Student: What surface does this antibody Fv cover on its target, a phage-related protein?

Target sequence: MKESLIQKKILDFLKKRGCYAVKVIAANESGTPDILACCNGKFVGIEVKAGRNKPTKLQMHKLEKIKEAAGISMVAYSVEDVEKMLEDDNG

Starting heavy and light chains: VH: QVHLVQSGAEVKKPGASVKVSCKASGYSISNFDVHWVRQAPGQRLEWMGWIGPFRGRTRYSQKFQDRVTITRDTSASTAYMELSSLRSEDTAVYYCALIDYTTGIYVLTIWGQGTMVTVSS VL: DIVMTQSPDSLAVSLGERATINCKSSQNIVDSDNGLDLLAWYQQKPGQPPKLLFYWADERVSGVPDRFSGSGSGTDFTLTISSLQAEDVAVYYCHQYKSTPWTFGGGTKVEIK

In silico complex, binder last:
Amino acid sequence: MKESLIQKKILDFLKKRGCYAVKVIAANESGTPDILACCNGKFVGIEVKAGRNKPTKLQMHKLEKIKEAAGISMVAYSVEDVEKMLEDDNG
Amino acid sequence: QVHLVQSGAEVKKPGASVKVSCKASGYSISNFDVHWVRQAPGQRLEWMGWIGPFRGRTRYSQKFQDRVTITRDTSASTAYMELSSLRSEDTAVYYCALIDYTTGIYVLTIWGQGTMVTVSS
Amino acid sequence: DIVMTQSPDSLAVSLGERATINCKSSQNIVDSDNGLDLLAWYQQKPGQPPKLLFYWADERVSGVPDRFSGSGSGTDFTLTISSLQAEDVAVYYCHQYKSTPWTFGGGTKVEIK
Repeated sequence: MKESLIQKKILDFLKKRGCYAVKVIAANESGTPDILACCNGKFVGIEVKAGRNKPTKLQMHKLEKIKEAAGISMVAYSVEDVEKMLEDDNG
Repeated sequence: QVHLVQSGAEVKKPGASVKVSCKASGYSISNFDVHWVRQAPGQRLEWMGWIGPFRGRTRYSQKFQDRVTITRDTSASTAYMELSSLRSEDTAVYYCALIDYTTGIYVLTIWGQGTMVTVSS
Repeated sequence: DIVMTQSPDSLAVSLGERATINCKSSQNIVDSDNGLDLLAWYQQKPGQPPKLLFYWADERVSGVPDRFSGSGSGTDFTLTISSLQAEDVAVYYCHQYKSTPWTFGGGTKVEIK
């Protein structure tokens, strides 16, 4: 499945769930996650990967900065990955 | 990297309860889902359940649903697993384990040292 | 529940020889979005927690020696040690993480012949 389709499915899920979610197309910092969202008052950063693609060290570093700031951050390969994280999987 | 330290070995009588703790260092435990997996002597690993990072909701294996309670205390960076109505068959090493979602590896990679629980009369 | 069946239960192999461990799942364990098998392999030595070797059936974890390889798809999976070393003596478990309850194989004990 193409990464762009996975991103679209994740965005659609987040919006359906009531999150404010955006795809990041430009940012002033390299490695910014593909999707940023606010879900139930919580900052959420999601790096989307397709197939066997792995996050770069910079991408992992940016996700770590979100966790350090008490946000939720992850690398996602599917909408199921995001659903599990945000539903504490009762979905 | 986060490290998990579990409480010490316990000896219990049938019918009692045990509560095993799992303390995270380096990061808050609320940033991770926490899974509990047990292993009876010479037997396979057995997943018991987990507590999620976002709302702290739990999911349990049907086998343990009636007897297991998983909780966390974010101020102490500690998760807990309590197993009630103990039987001799519950004699096992109990592990806590995490997934680090920032790596993209979606299986348990960070394990506590294990806690031996012995149930004998 | 998805049942994971390993074979053989134990395996004695001479140093430097090939060890082959098989695992079969009772259901297909493919991620519907990315088509990857949600199958992991763990190594466990006495008194230690399990150590992850592979995920996605064949993706080696950093630091795992090249002599280890994972293969298979769908319901049939294999862990191979191409040239067994003394430090490879352990029990090996396959594990599905597609659906809860997550389940493990019965284990394969690998010994030096």

Tutor: Numbering each chain sequentially, the heavy chain covers a hydrophobic patch around target I72, M74, V75, M85 and L86, bordered by charged E64, K67 and D89. The light chain lies against target R52, K54, Y77 and S78. All structures here are computed, and every verdict on binding comes from a prediction about the interface, with nothing measured.

Student: The first candidate has heavy-chain G52V and R57I. In CDR-H2, G52 has no steady contact, and R57 grazes target E87 and D88. What happens?

Tutor: Predicted binding is greatly reduced. V52 rests against target E87 and I57 against D88. Hydrophobic groups probably suit this acidic loop poorly, though either mutation could be responsible.

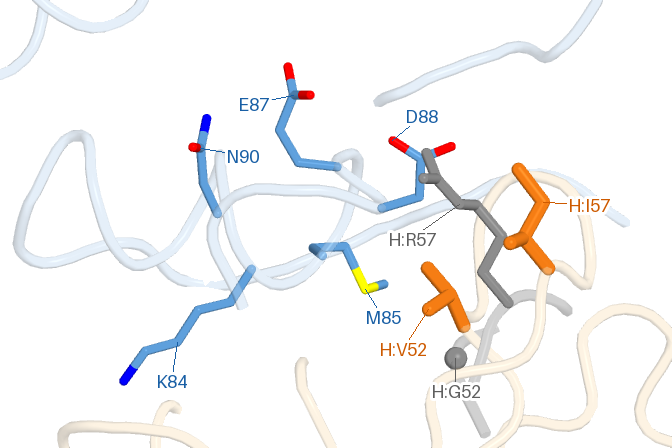
Heavy-chain G52V and R57I near target E87 and D88, with old side chains gray, new ones orange and target residues blue. Throughout, dashed lines are the polar contacts of just the one model drawn; only those that persist from model to model count as bonds in the text.

Student: What about heavy-chain T102R? This CDR-H3 threonine touches target L63.

Tutor: It is predicted to be harmful. The arginine forms a salt bridge with target E64 and lies against K67, while heavy-chain D100 loses its bridge to K67. The long side chain may disrupt an existing charge pair.

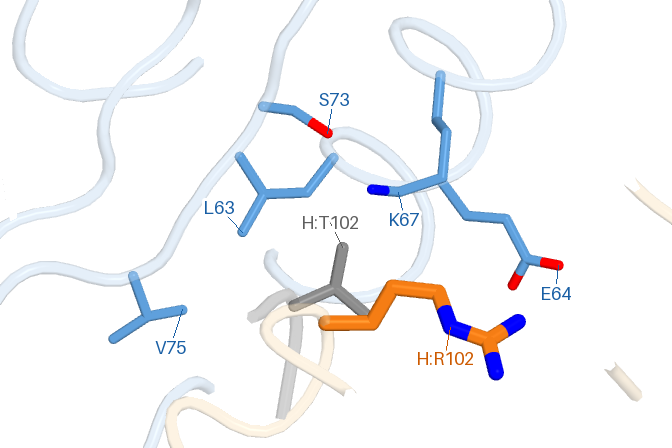
Heavy-chain T102R with target L63, E64 and K67.

Student: And heavy-chain G52F alone, where the glycine has no steady partner?

Tutor: Predicted binding is reduced, although the ring reaches target K84 and E87. Glycine may give this loop room, or a backbone shape, that larger residues cannot.

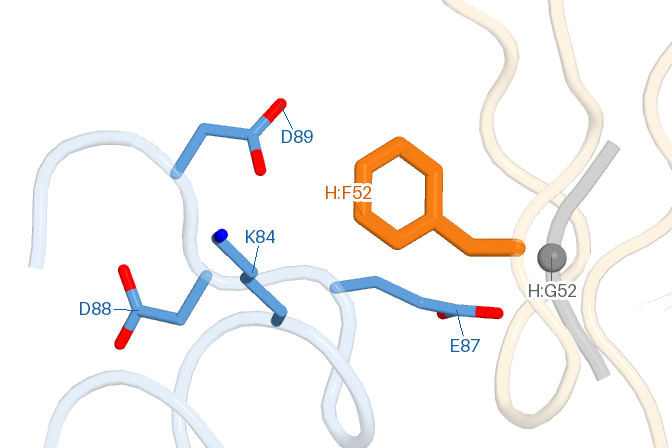
Heavy-chain G52F near target K84 and E87.

Student: Next come heavy-chain Y106G and light-chain E59D. Y106 touches target M74, V75 and D81 and hydrogen-bonds to the V75 backbone; E59 bridges to target R52 and K54.

Tutor: The pair is predicted to be harmless, with no clear gain, so the parent sequence stays. G106 has no steady contact, while D59 keeps both salt bridges. The tyrosine ring seems dispensable in this combination.

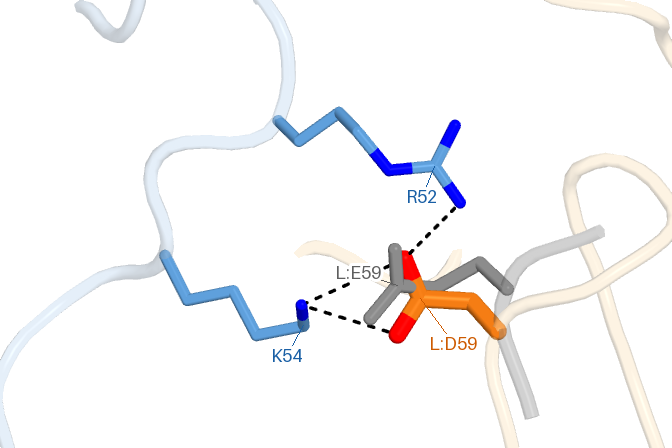
Light-chain E59D with target R52 and K54.

Student: How do heavy-chain F54Q and T102D fare? F54 nestles among target C39, N40, K42, I72 and L86, and T102 touches target L63.

Tutor: Together they reduce predicted binding. Q54 touches target I72, M85 and L86 but leaves C39, N40 and K42. D102 adds a salt bridge to target K67 and a hydrogen bond to S73. Losing the ring's packing may outweigh these gains, but neither mutation is isolated.

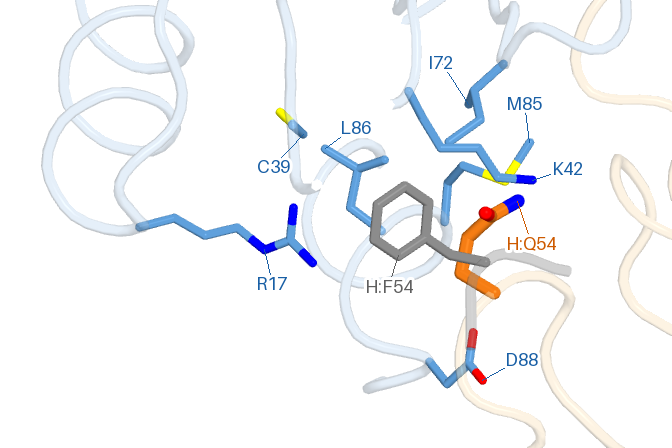
Heavy-chain F54Q with target C39, K42, I72 and L86.

Student: Consider heavy-chain G52E with R55K. G52 has no steady contact, and R55 sits near the similarly charged target R17.

Tutor: This is predicted to be very harmful. The complex has no reliable modelled arrangement, so contacts cannot explain it. A glutamate beside the target's acidic loop is one suspect.

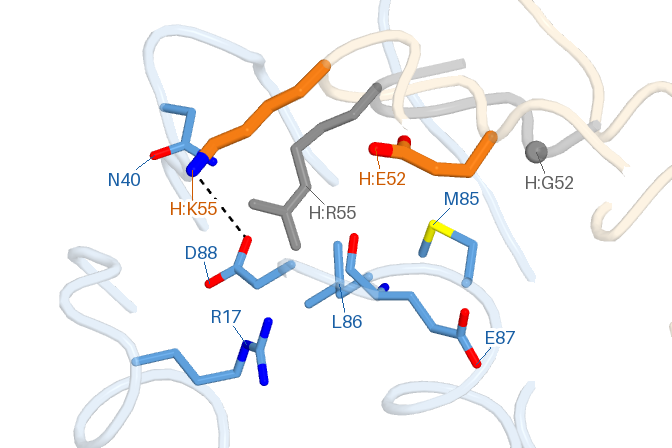
Heavy-chain G52E and R55K near target R17, E87 and D88.

Student: What of light-chain D31Y with E59D? D31, in CDR-L1, is near acidic target E80 and D81, and E59 pairs with target R52 and K54.

Tutor: Predicted binding is improved, and this becomes the parent sequence. Y31 hydrogen-bonds to target S78, and D59 retains both bridges. Relieving repulsion between acids is a plausible reason, though D31Y is not seen alone.

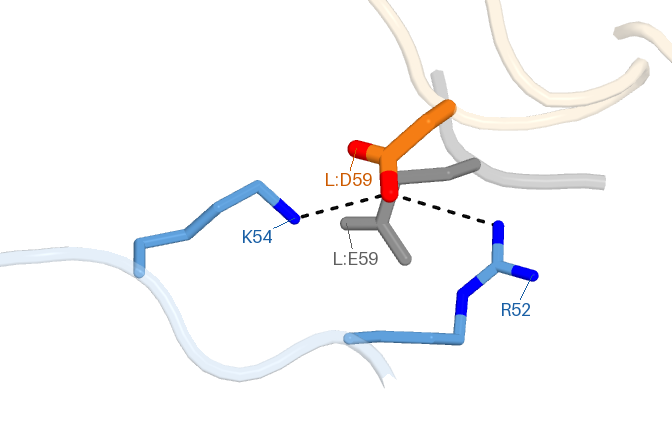
Light-chain E59D beside target R52 and K54.

Student: Now heavy-chain Y106N, replacing a tyrosine that bonds to the target V75 backbone and leans on D81?

Tutor: The mutation is predicted to be helpful and is carried forward. Asparagine keeps the V75 bond and adds one to target D81, whose carboxylate probably suits a small amide. Elsewhere, the backbone of heavy-chain R55, G56 and R57 gains hydrogen bonds to target E87, which may contribute.

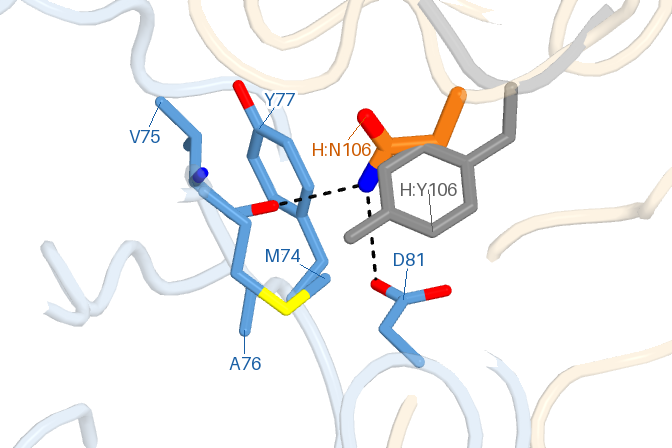
Heavy-chain Y106N with target V75 and D81.

Student: Light-chain K98, in CDR-L3, forms a salt bridge with target E80. What does K98R do?

Tutor: Predicted binding is essentially unchanged, and the parent sequence stays. Arginine makes the same bridge, so either positive residue seems to serve.

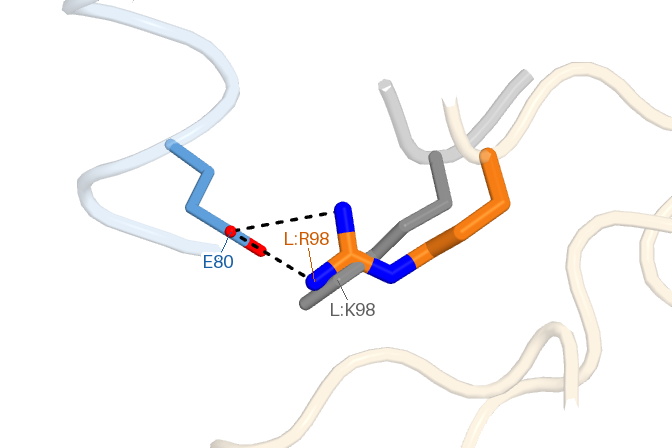
Light-chain K98R with target E80.

Student: Suppose light-chain K98R, at that E80 bridge, comes with heavy-chain P53Q, where the proline touches target M85.

Tutor: This candidate improves predicted binding, and both mutations join the parent sequence. R98 keeps the bridge, the Q53 backbone hydrogen-bonds to target E87, and heavy-chain T102 pairs its backbone with target S73. Since K98R alone changes little, P53Q probably drives the gain, perhaps by supplying the backbone NH that proline lacks.

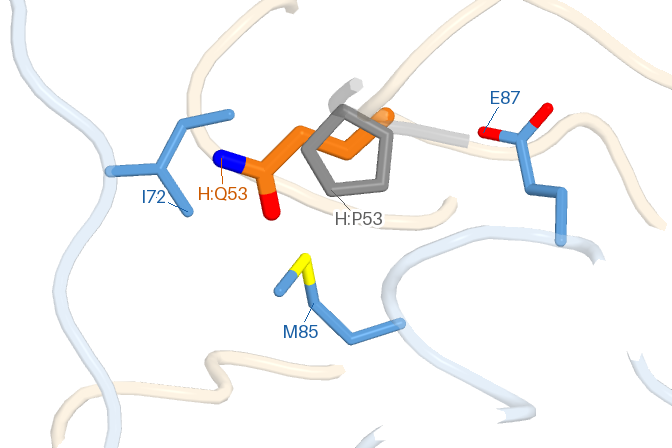
Heavy-chain P53Q with target I72, M85 and E87.

Student: What about heavy-chain D100R and light-chain L36D? D100 bridges to target K67, and L36 lies against target R52 and Y77.

Tutor: They are predicted to be harmful. R100 bridges to target E64 instead, and D36 bridges to R52 but leaves Y77. Heavy-chain T102 also loses its backbone pairing with target S73. The new charge pairs apparently fail to repay these losses.

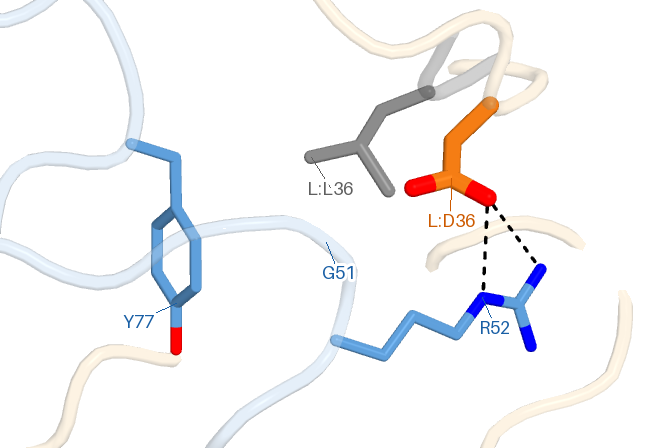
Light-chain L36D with target R52 and Y77.

Student: And light-chain Y55I, at a framework position that only brushes target K54?

Tutor: Predicted binding is reduced. Isoleucine also just brushes K54, so local contacts do not explain it. The effect may be indirect, since heavy-chain Y101 leaves target M85 and heavy-chain T102 loses its bonds to the target S73 backbone.

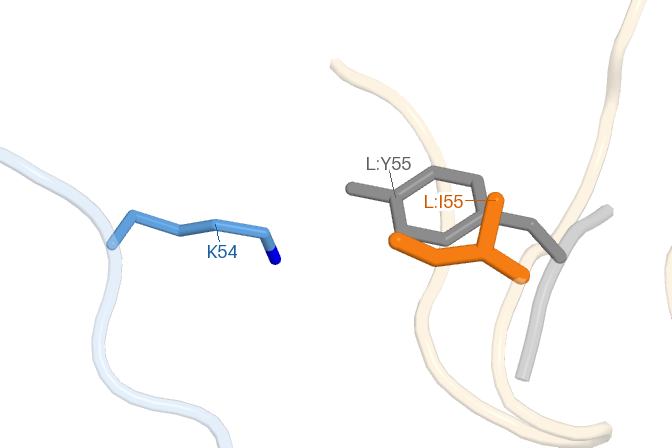
Light-chain Y55I near target K54.

Student: Take heavy-chain N106Y with light-chain D33P. N106 bonds to target D81; D33 touches target M1 and bridges to K9.

Tutor: Predicted binding is about unchanged, so neither is kept. Y106 bonds to the target V75 backbone and leans on D81, while P33 rests on target S78, without the K9 bridge. Given the earlier preference for asparagine, the mutations may offset each other, or the new parent sequence may tolerate tyrosine better.

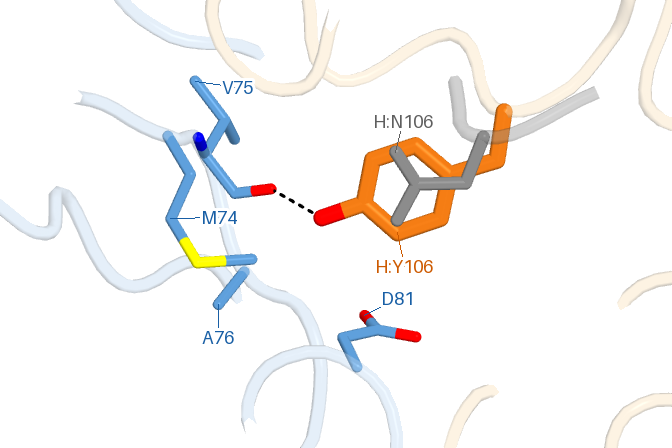
Heavy-chain N106Y with target V75 and D81.

Student: How about heavy-chain R59F and light-chain D59K? R59 holds target D89 by a salt bridge and a hydrogen bond, and D59 bridges to target R52 and K54.

Tutor: A large reduction in binding is predicted. F59 lies against target E87 and N90, and K59 puts a positive charge beside target K54. Both positions lose their salt bridges, a likely cause, though their shares are unknown.

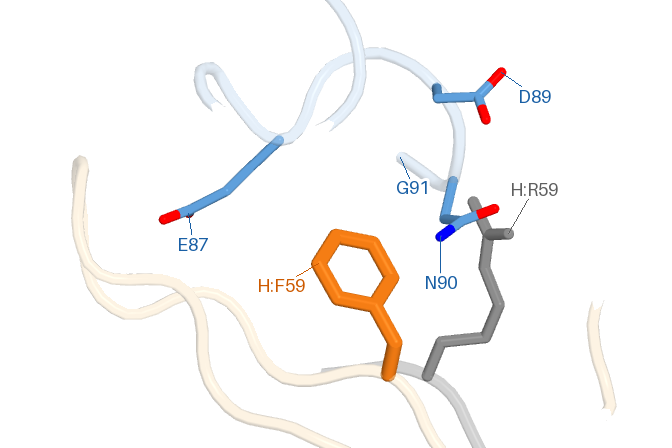
Heavy-chain R59F with target E87, D89 and N90.

Student: What happens with heavy-chain Y27T and G52E? Y27, in CDR-H1, bonds to target E64 and touches K67, while G52 grazes target E87.

Tutor: The pair is predicted to be very harmful. T27 has no steady contact, E52 hardly reaches target M85 and E87, and heavy-chain Q53 and F54 lose their backbone bonds to E87. A shorter reach at 27 and a disturbed CDR-H2 could both contribute.

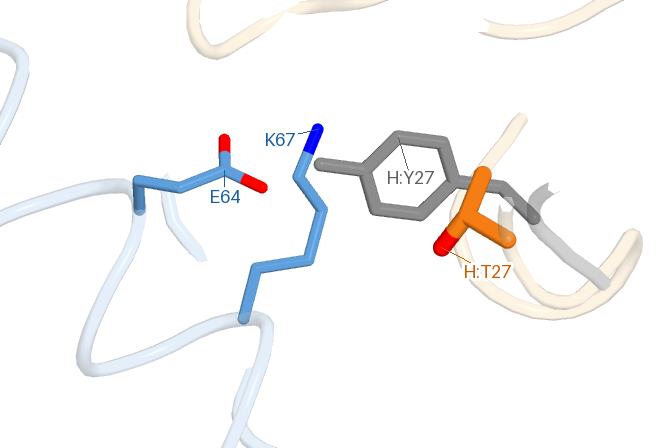
Heavy-chain Y27T near target E64 and K67.

Student: And light-chain N34L, where the asparagine hydrogen-bonds to the target Y77 backbone?

Tutor: Predicted binding is reduced. Leucine touches Y77 but cannot make that bond, and light-chain D33 loses its bridge to target K9. The site seems to prefer a polar side chain.

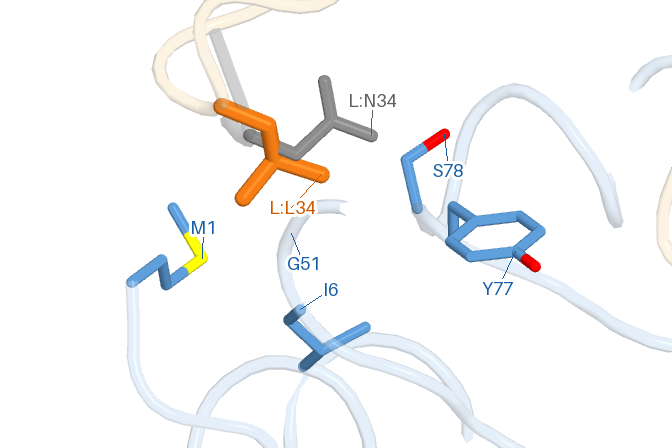
Light-chain N34L with target Y77 and S78.

Student: Which design is best overall?

Tutor: The one with heavy-chain P53Q and Y106N and light-chain D31Y, E59D and K98R. Its predicted binding is greatly improved over the start, with a confidently modelled interface.

Final sequences: VH: QVHLVQSGAEVKKPGASVKVSCKASGYSISNFDVHWVRQAPGQRLEWMGWIGQFRGRTRYSQKFQDRVTITRDTSASTAYMELSSLRSEDTAVYYCALIDYTTGINVLTIWGQGTMVTVSS VL: DIVMTQSPDSLAVSLGERATINCKSSQNIVYSDNGLDLLAWYQQKPGQPPKLLFYWADDRVSGVPDRFSGSGSGTDFTLTISSLQAEDVAVYYCHQYRSTPWTFGGGTKVEIK

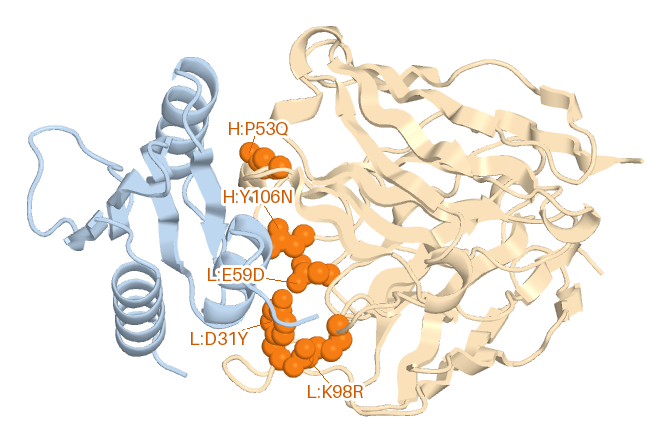
The final complex, with the target pale blue, the binder pale orange and side chains that differ from the start as orange spheres.

Student: So what does this target want from a binder?

Tutor: The predictions favor a hydrophobic center with matched polar groups around it. In the heavy chain, aromatic F54 and Y101 cover the patch around target I72, M74 and M85, while Y101 and T102 pair their backbones with target V75 and S73. Glycine at heavy-chain 52 and a non-proline residue at 53 appear to help CDR-H2 hold target E87 through its backbone. Small, polar N106 suits target D81, and Y27 reaches target E64.

Around the rim, the favored design pairs heavy-chain R59 with target D89 and heavy-chain D100 with target K67. Light-chain D58 and D59 face the target's basic R52 and K54 loop, and a positive residue at light-chain 98 meets target E80. Uncharged light-chain Y31 sits by the target's acidic E80 and D81, while light-chain N34 bonds to the target Y77 backbone.

The predictions argue against enlarging heavy-chain G52, putting arginine at heavy-chain 102, replacing light-chain Y55 with isoleucine, or trading established polar contacts for hydrophobic ones. Some of these preferences rest on paired mutations, and a new salt bridge does not guarantee better predicted binding.